Engineer: The target is an HTH hxlR-type domain-containing protein from Alphaproteobacteria.

Target sequence: MEIDRSNCGIERATGILGDQWAFLILREFFVEGPRKFSDLQDILNISPNTLSARLKKLEEAGVLTREIYSTHPPRAAYRLTEKGAALSPVVLALKSWGEAWTT

Starting binder: SEAEERFDELFNELKNEVKEVIEKILEEYPDDELKEKLYDLLDNLAADMSDAYGELGPEDPKLEEELRKNAKNILKLIEEEVKEFKEEKAKQ

The two are predicted to dock like this:
């Protein structure tokens, strides 16, 4: 594999996804979306500060967006963008590798 | 950090305080539709506090004020939902 270290897509991707929570958060959106903050907090057993920071990072990167659903009362939820949905093969590859090679 | 831990403590404190208000209301008015609406407002509080954290960061001295404002606003919306529920019930 040849790599251009001055312009590496892997390096840019890890800048967005390279923490212990990013892929676990994304996993939940491929199971079911959209997701509320409280749902993610409960499912992942993740602190509010950490979840808030990770969601903000993913939103700023254009991977997630927050929507307010016009119900009464209005509901706020996160969903995958088109850019976020394009990560499906990456999440599936990570899952397959984890299942085959780790306990 | 100490500031991140303080946010987590206040986040949970405010969410629990609002949840207790909701649960007392539902003891008096055990209606499934009202329950759903009030718990949706609780979820919105969590989202609003998360937004404030993302915008201000843990070290911003205005963060606590903003979180308490979020809780106050949600409590006002809860009050409005209960009023509407009581008015609809009175028609029946």
């Amino acid at each position: 594999m040849e790599i251009d270290r001055s312009n590496c897509g892997i390096e840019r991707a890890t800048g967005i996804l390279g923490d212990q929570w990013a892929f676990l958060i994304l996993r939940e959106f491929f199971v079911e979306g959209p997701r509320k903050f409280s749902d993610l907090q409960d499912i992942l057993n993740i602190s509010p500060n950490t979840l808030s920071a990770r969601l903000k990072k993913l939103e700023e990167a254009g991977v997630l967006t927050r929507e307010i659903y016009s119900t009464h009362p209005p509901r706020a939820a996160y969903r995958l963008t088109e850019k976020g949905a394009a990560l499906s093969p990456v999440v599936l590859a990570l899952k397959s590798w984890g299942e085959a090679w780790t306990t | 950090s100490e500031a991140e831990e303080r946010f987590d403590e206040l986040f949970n404190e405010l969410k629990n305080e609002v949840k207790e208000v909701i649960e007392k209301i539902l003891e008096e008015y055990p209606d499934d539709e009202l329950k759903e609406k009030l718990y949706d407002l609780l979820d919105n509080l969590a989202a609003d506090m998360s937004d404030a954290y993302g915008e201000l960061g843990p070290e911003d001295p205005k963060l606590e004020e903003e979180l308490r404002k979020n809780a106050k606003n949600i409590l006002k919306l809860i009050e409005e939902e209960v009023k509407e529920f009581k008015e609809e019930k009175a028609k029946q």

All structures and outcomes here are predictions, untested by experiment. What does N44F, in the binder's helix 2, do?

Analyst: Computed binding goes up. N44 hydrogen-bonds to the backbone of target P74 and A76, whereas phenylalanine rests against target I68, P74, R75 and A76. Binder L41 and L77 also gain contact with that proline, so nonpolar packing probably suits this patch. This becomes the running best.

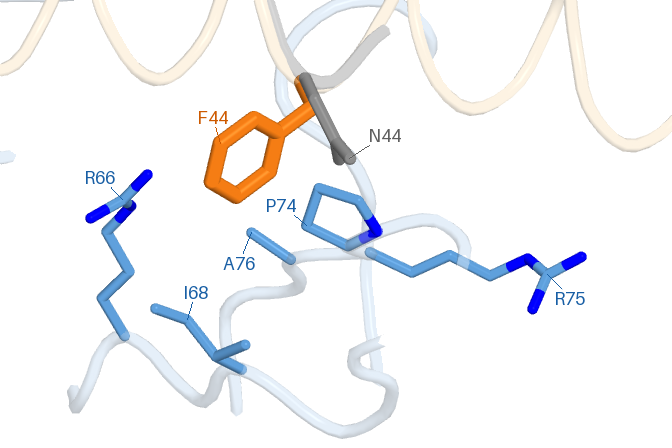
N44F near target I68 and P74 to A76, with the old side chain gray, the new one orange and target residues blue. In every panel, a dashed line is a polar contact in that particular model; the description keeps to bonds found in a majority of the models.

Engineer: What about adding A47M+D48E+L77I?

Analyst: It outperforms the running best in silico and is carried forward. In helix 2, A47 only grazes the target, while methionine lies against target R66, A76 and Y78, plausibly filling spare room. The salt bridge to target R66 passes from binder position 48 to D51, and I77 in helix 3 still meets target P74. No substitution can be credited individually.

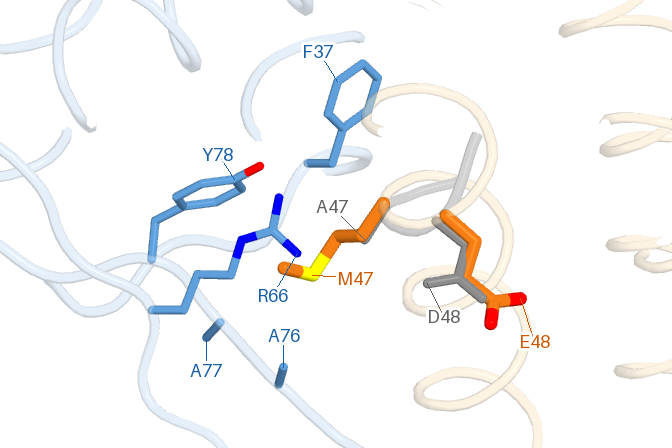
A47M+D48E near target R66, A76 and Y78.

Engineer: And S50N, in helix 2?

Analyst: Computed binding drops sharply. Asparagine keeps serine's contacts with target F37 and S52 and adds a hydrogen bond to target Y78, but binder D43 loses its bonds to the backbone of target F37 and S38. The larger side chain may push the helix out of place.

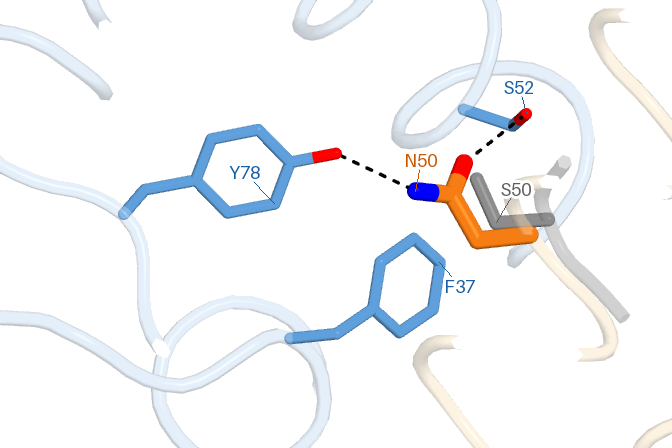
S50N with target F37, S52 and Y78.

Engineer: How does E36L+D40R+D43Q fare?

Analyst: It underperforms badly in silico, with no reliable placement on the target. Among these helix 2 acids, E36 makes little contact, but D40 pairs with target K36 and R75, and D43 hydrogen-bonds to target F37 and S38. Removing acids and adding arginine beside a positive patch is a likely cause.

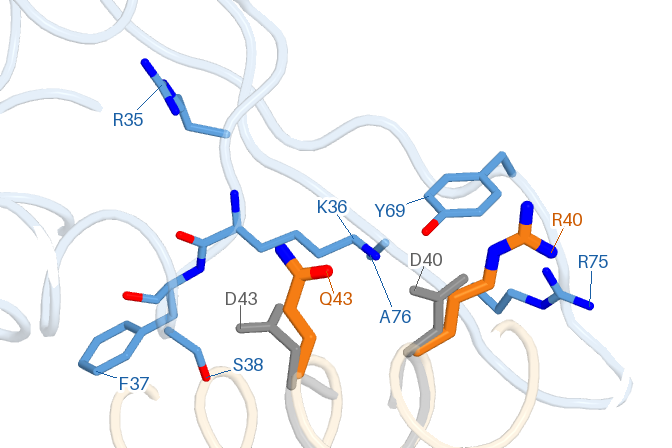
D40R+D43Q overlaid on the earlier design's pose, near target K36, F37, S38 and R75.

Engineer: What happens with F11Q+K37N+L41F?

Analyst: This step is expected to hurt greatly, and the binding arrangement becomes uncertain. In the running best, F11 in helix 1 covers target F37 and P48, K37 touches target R75, and L41 meets target P73 and P74. Polar glutamine may suit F11's nonpolar site poorly, though its effect is not isolated.

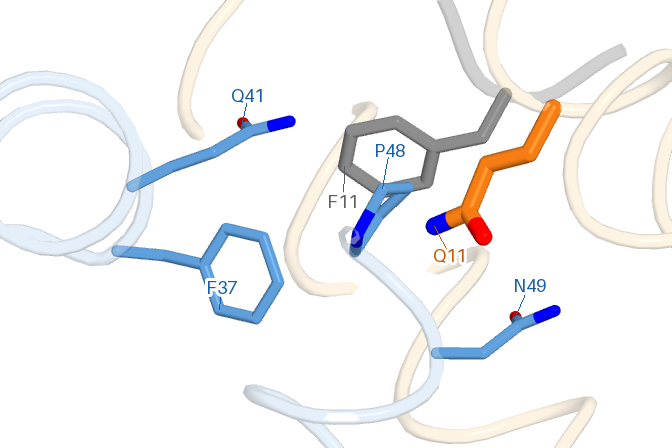
F11Q near target F37, Q41, P48 and N49.

Engineer: What does N73D do?

Analyst: Computed binding is essentially unchanged. Neither side chain at this helix 3 position holds a contact with the target, and the running best stays.

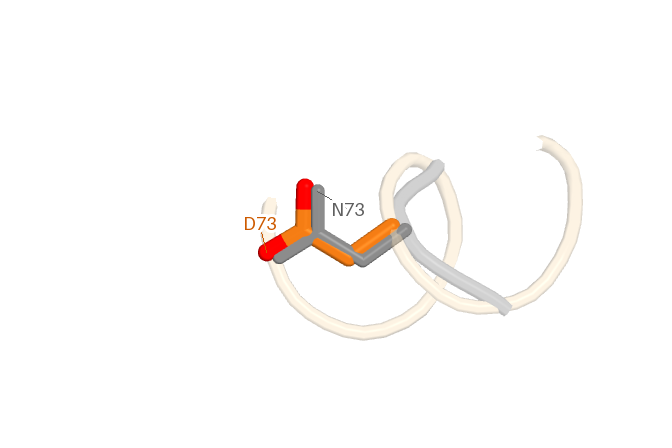
N73D, with no target residue near enough to draw.

Engineer: And E36Y+F44W+E55L?

Analyst: It underperforms in silico. Tryptophan touches target P74 and R75 but gives up phenylalanine's contact with target A76, while binder L41 and I77 come away from the proline. Binder positions 36 and 55 hardly engage before or after, so the bulkier ring at 44 is a reasonable suspect.

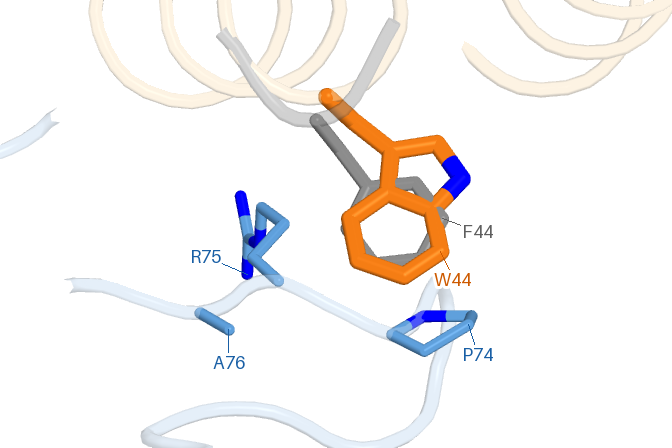
F44W beside target P74, R75 and A76.

Engineer: How about D8S+L41F+I77H?

Analyst: Computed binding goes down steeply. In helix 1, S8 keeps aspartate's hydrogen bonds to target N49 but no longer nestles against it. Binder F41 and H77 both lose target P74, and binder D43 loses its bonds to the target backbone. Looser packing at several sites may add up.

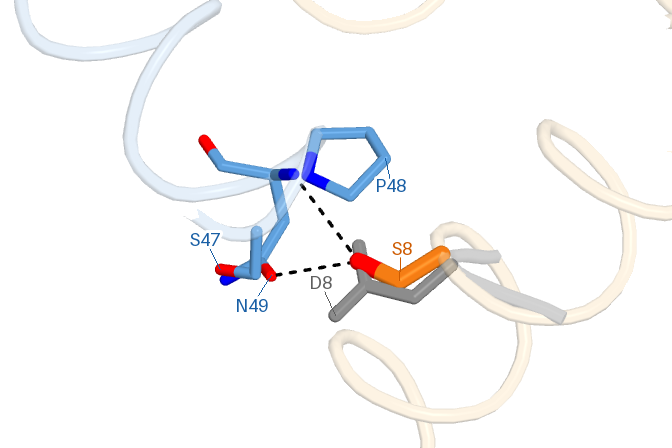
D8S with target S47, P48 and N49.

Engineer: What about E4H, in helix 1?

Analyst: It performs about the same in silico and is not kept. Histidine leans on target N49 as glutamate does, suggesting that this contact needs no negative charge.

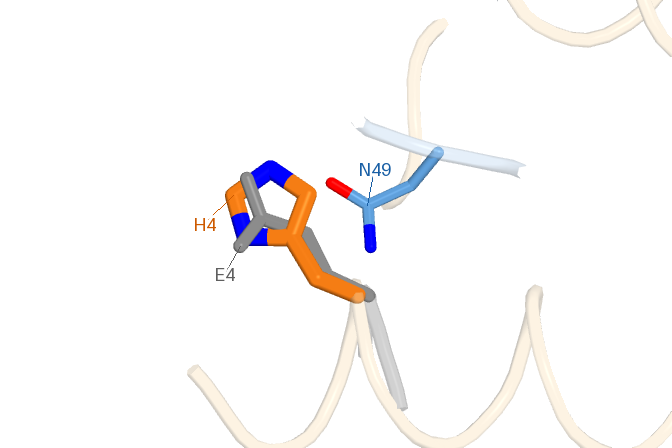
E4H beside target N49.

Engineer: And K37E, in helix 2?

Analyst: Computed binding stays level. Glutamate replaces a like-charge encounter with target R75 by a salt bridge, which looks favorable, but the cost of shedding water may offset the attraction. The binder retains K37.

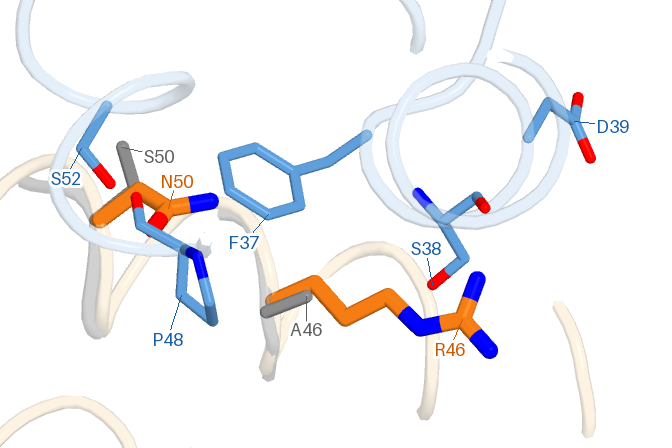
K37E beside target R75.

Engineer: What comes of L41H+A46R+S50N?

Analyst: It is expected to hurt severely, and no dependable complex emerges. In the running best, L41 lies against target P73 and P74, while the small A46 and S50 sit against target F37. Crowding there is plausible, but S50N already does heavy damage alone, so the other substitutions cannot be judged.

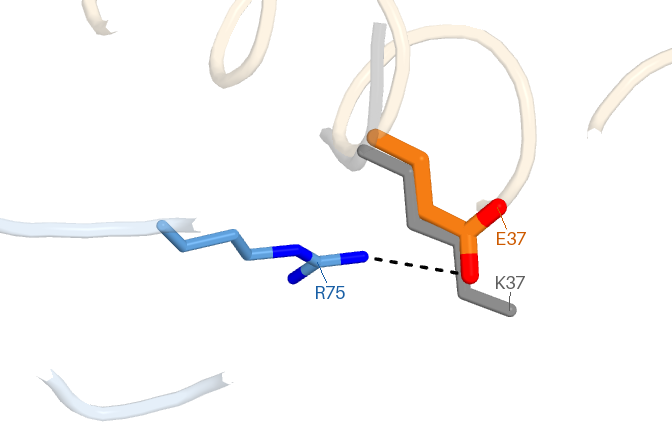
A46R+S50N overlaid on the earlier design's pose, near target F37, S38 and S52.

Engineer: How does E4Q+D40Y+G54S compare?

Analyst: Computed binding goes down. Y40 still touches target K36 and R75 but lacks aspartate's salt bridges to them and its hydrogen bond to target Y69. Binder Q4 stays on target N49, and S54 swaps glycine's backbone hydrogen bond to target K56 for packing. The lost charge pairing may be responsible, though this step cannot prove it.

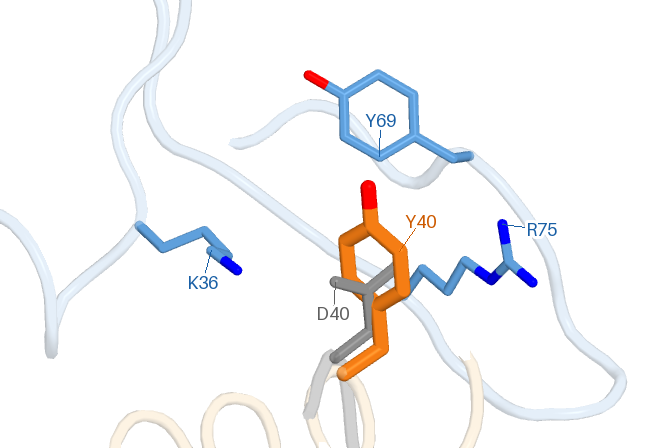
D40Y with target K36, Y69 and R75.

Engineer: And E9N+L45F+G54V?

Analyst: It is expected to neither help nor hurt, and is set aside. Binder positions 9 and 45 have no lasting target contact in either form. V54 loses the backbone hydrogen bond to target K56 but rests against target S52 and K56, which may compensate.

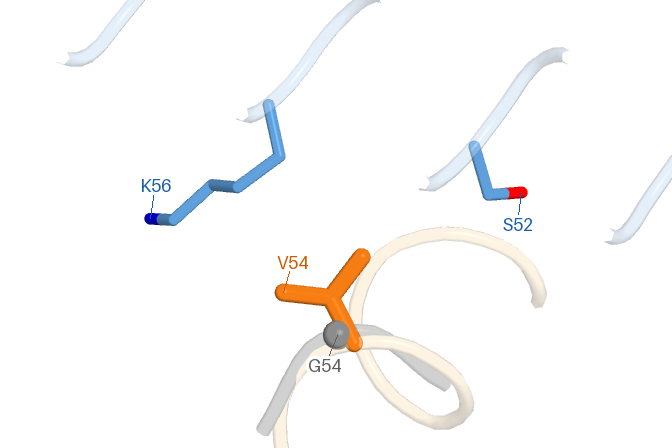
G54V near target S52 and K56.

Engineer: What does D51Y do, in helix 2?

Analyst: Computed binding holds steady, so D51 stays. Tyrosine lies against target R66 in place of the salt bridge, with contacts both gained and lost elsewhere. That charge pair appears replaceable.

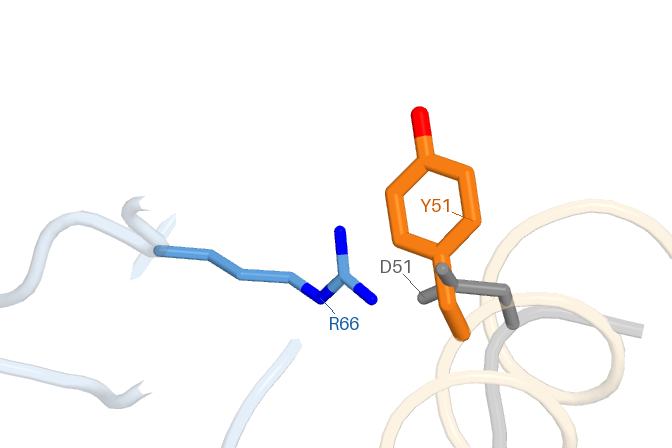
D51Y beside target R66.

Engineer: How about E4R+F7Y+E81D?

Analyst: The combination underperforms in silico. Binder R4 and Y7 preserve the helix 1 packing, and tyrosine adds a hydrogen bond to target S52. In helix 3, however, the shorter D81 loses target P73, and I77 leaves target P74. Weaker coverage of this loop could explain the result, but the substitutions are not separated.

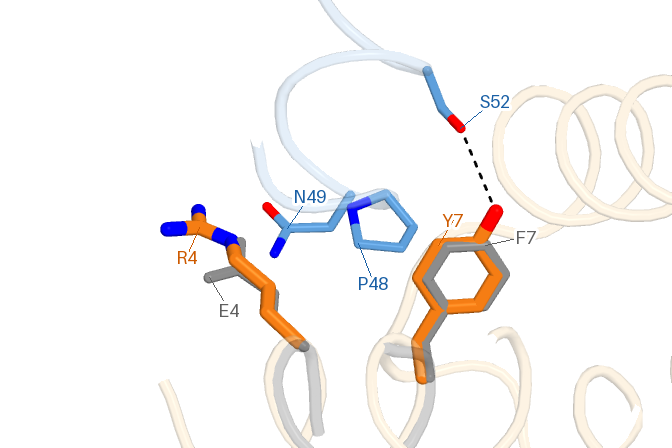
E4R+F7Y near target P48, N49 and S52.

Engineer: And K15R, in helix 1?

Analyst: It is expected to hurt. Arginine hydrogen-bonds to target S38 and Q41 just as lysine does. Binder D40 loses its bond to target Y69, but that also happens without penalty with D51Y, so the contacts leave this result unexplained.

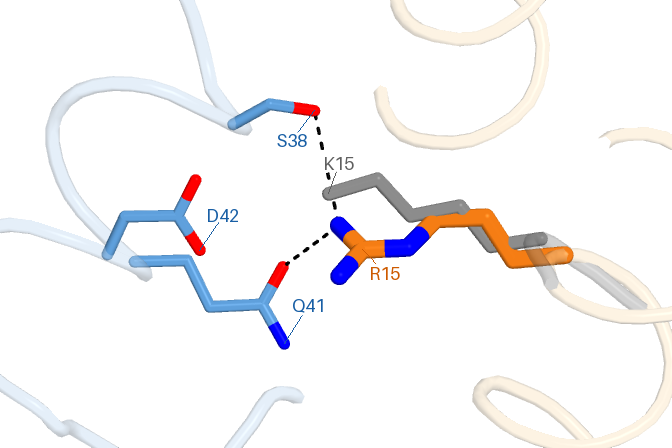
K15R with target S38, Q41 and D42.

Engineer: What about D43L?

Analyst: Computed binding falls a long way, leaving no trustworthy pose. In helix 2, aspartate accepts hydrogen bonds from the backbone of target F37 and S38 and from the S38 hydroxyl. Leucine cannot, so it probably leaves those polar groups without a partner.

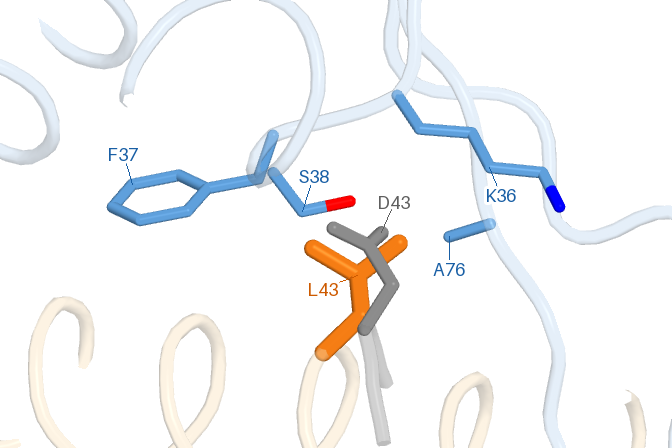
D43L near target K36, F37 and S38.

Engineer: Which design is best overall, and what does this target want from a binder?

Analyst: The best carries N44F+A47M+D48E+L77I and far outperforms the starting binder in silico.

Final binder: SEAEERFDELFNELKNEVKEVIEKILEEYPDDELKEKLYDLLDFLAMEMSDAYGELGPEDPKLEEELRKNAKNILKIIEEEVKEFKEEKAKQ

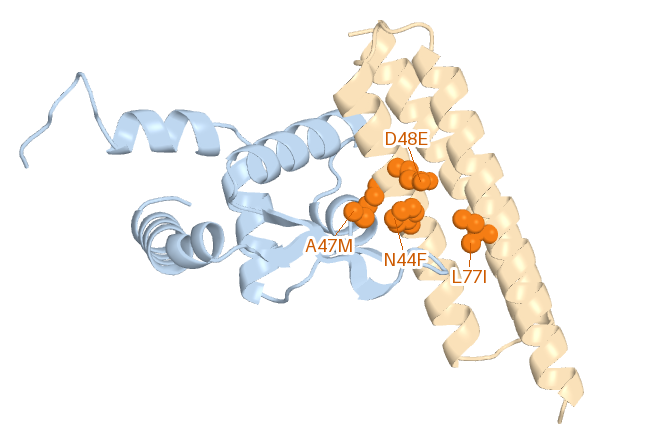
The whole final complex, with the target pale blue, the binder pale orange and side chains that differ from the start as orange spheres.

Analyst: The predictions favor a helix 2 that combines polar anchors with well-sized nonpolar side chains. Single substitutions give the clearest evidence: aspartate at 43 for the backbone of target F37 and S38, phenylalanine at 44 against target P74 and A76, and a small serine at 50 beside target F37 and S52.

Combined steps suggest, less firmly, methionine at 47, an acid at 40 for target K36 and R75, and L41, I77 and E81 along the target's proline loop. In helix 1, the favored design keeps F7, D8 and F11 around target P48, and lysine is preferred to arginine at 15. Binder positions 4, 37, 51, 54 and 73 tolerate at least some change.

The predictions argue against leucine at 43 and asparagine at 50, and more tentatively against removing the acid at 40 or adding bulk at 41 and 44. They do not reliably reward an extra hydrogen bond or salt bridge, particularly when existing anchors are disturbed.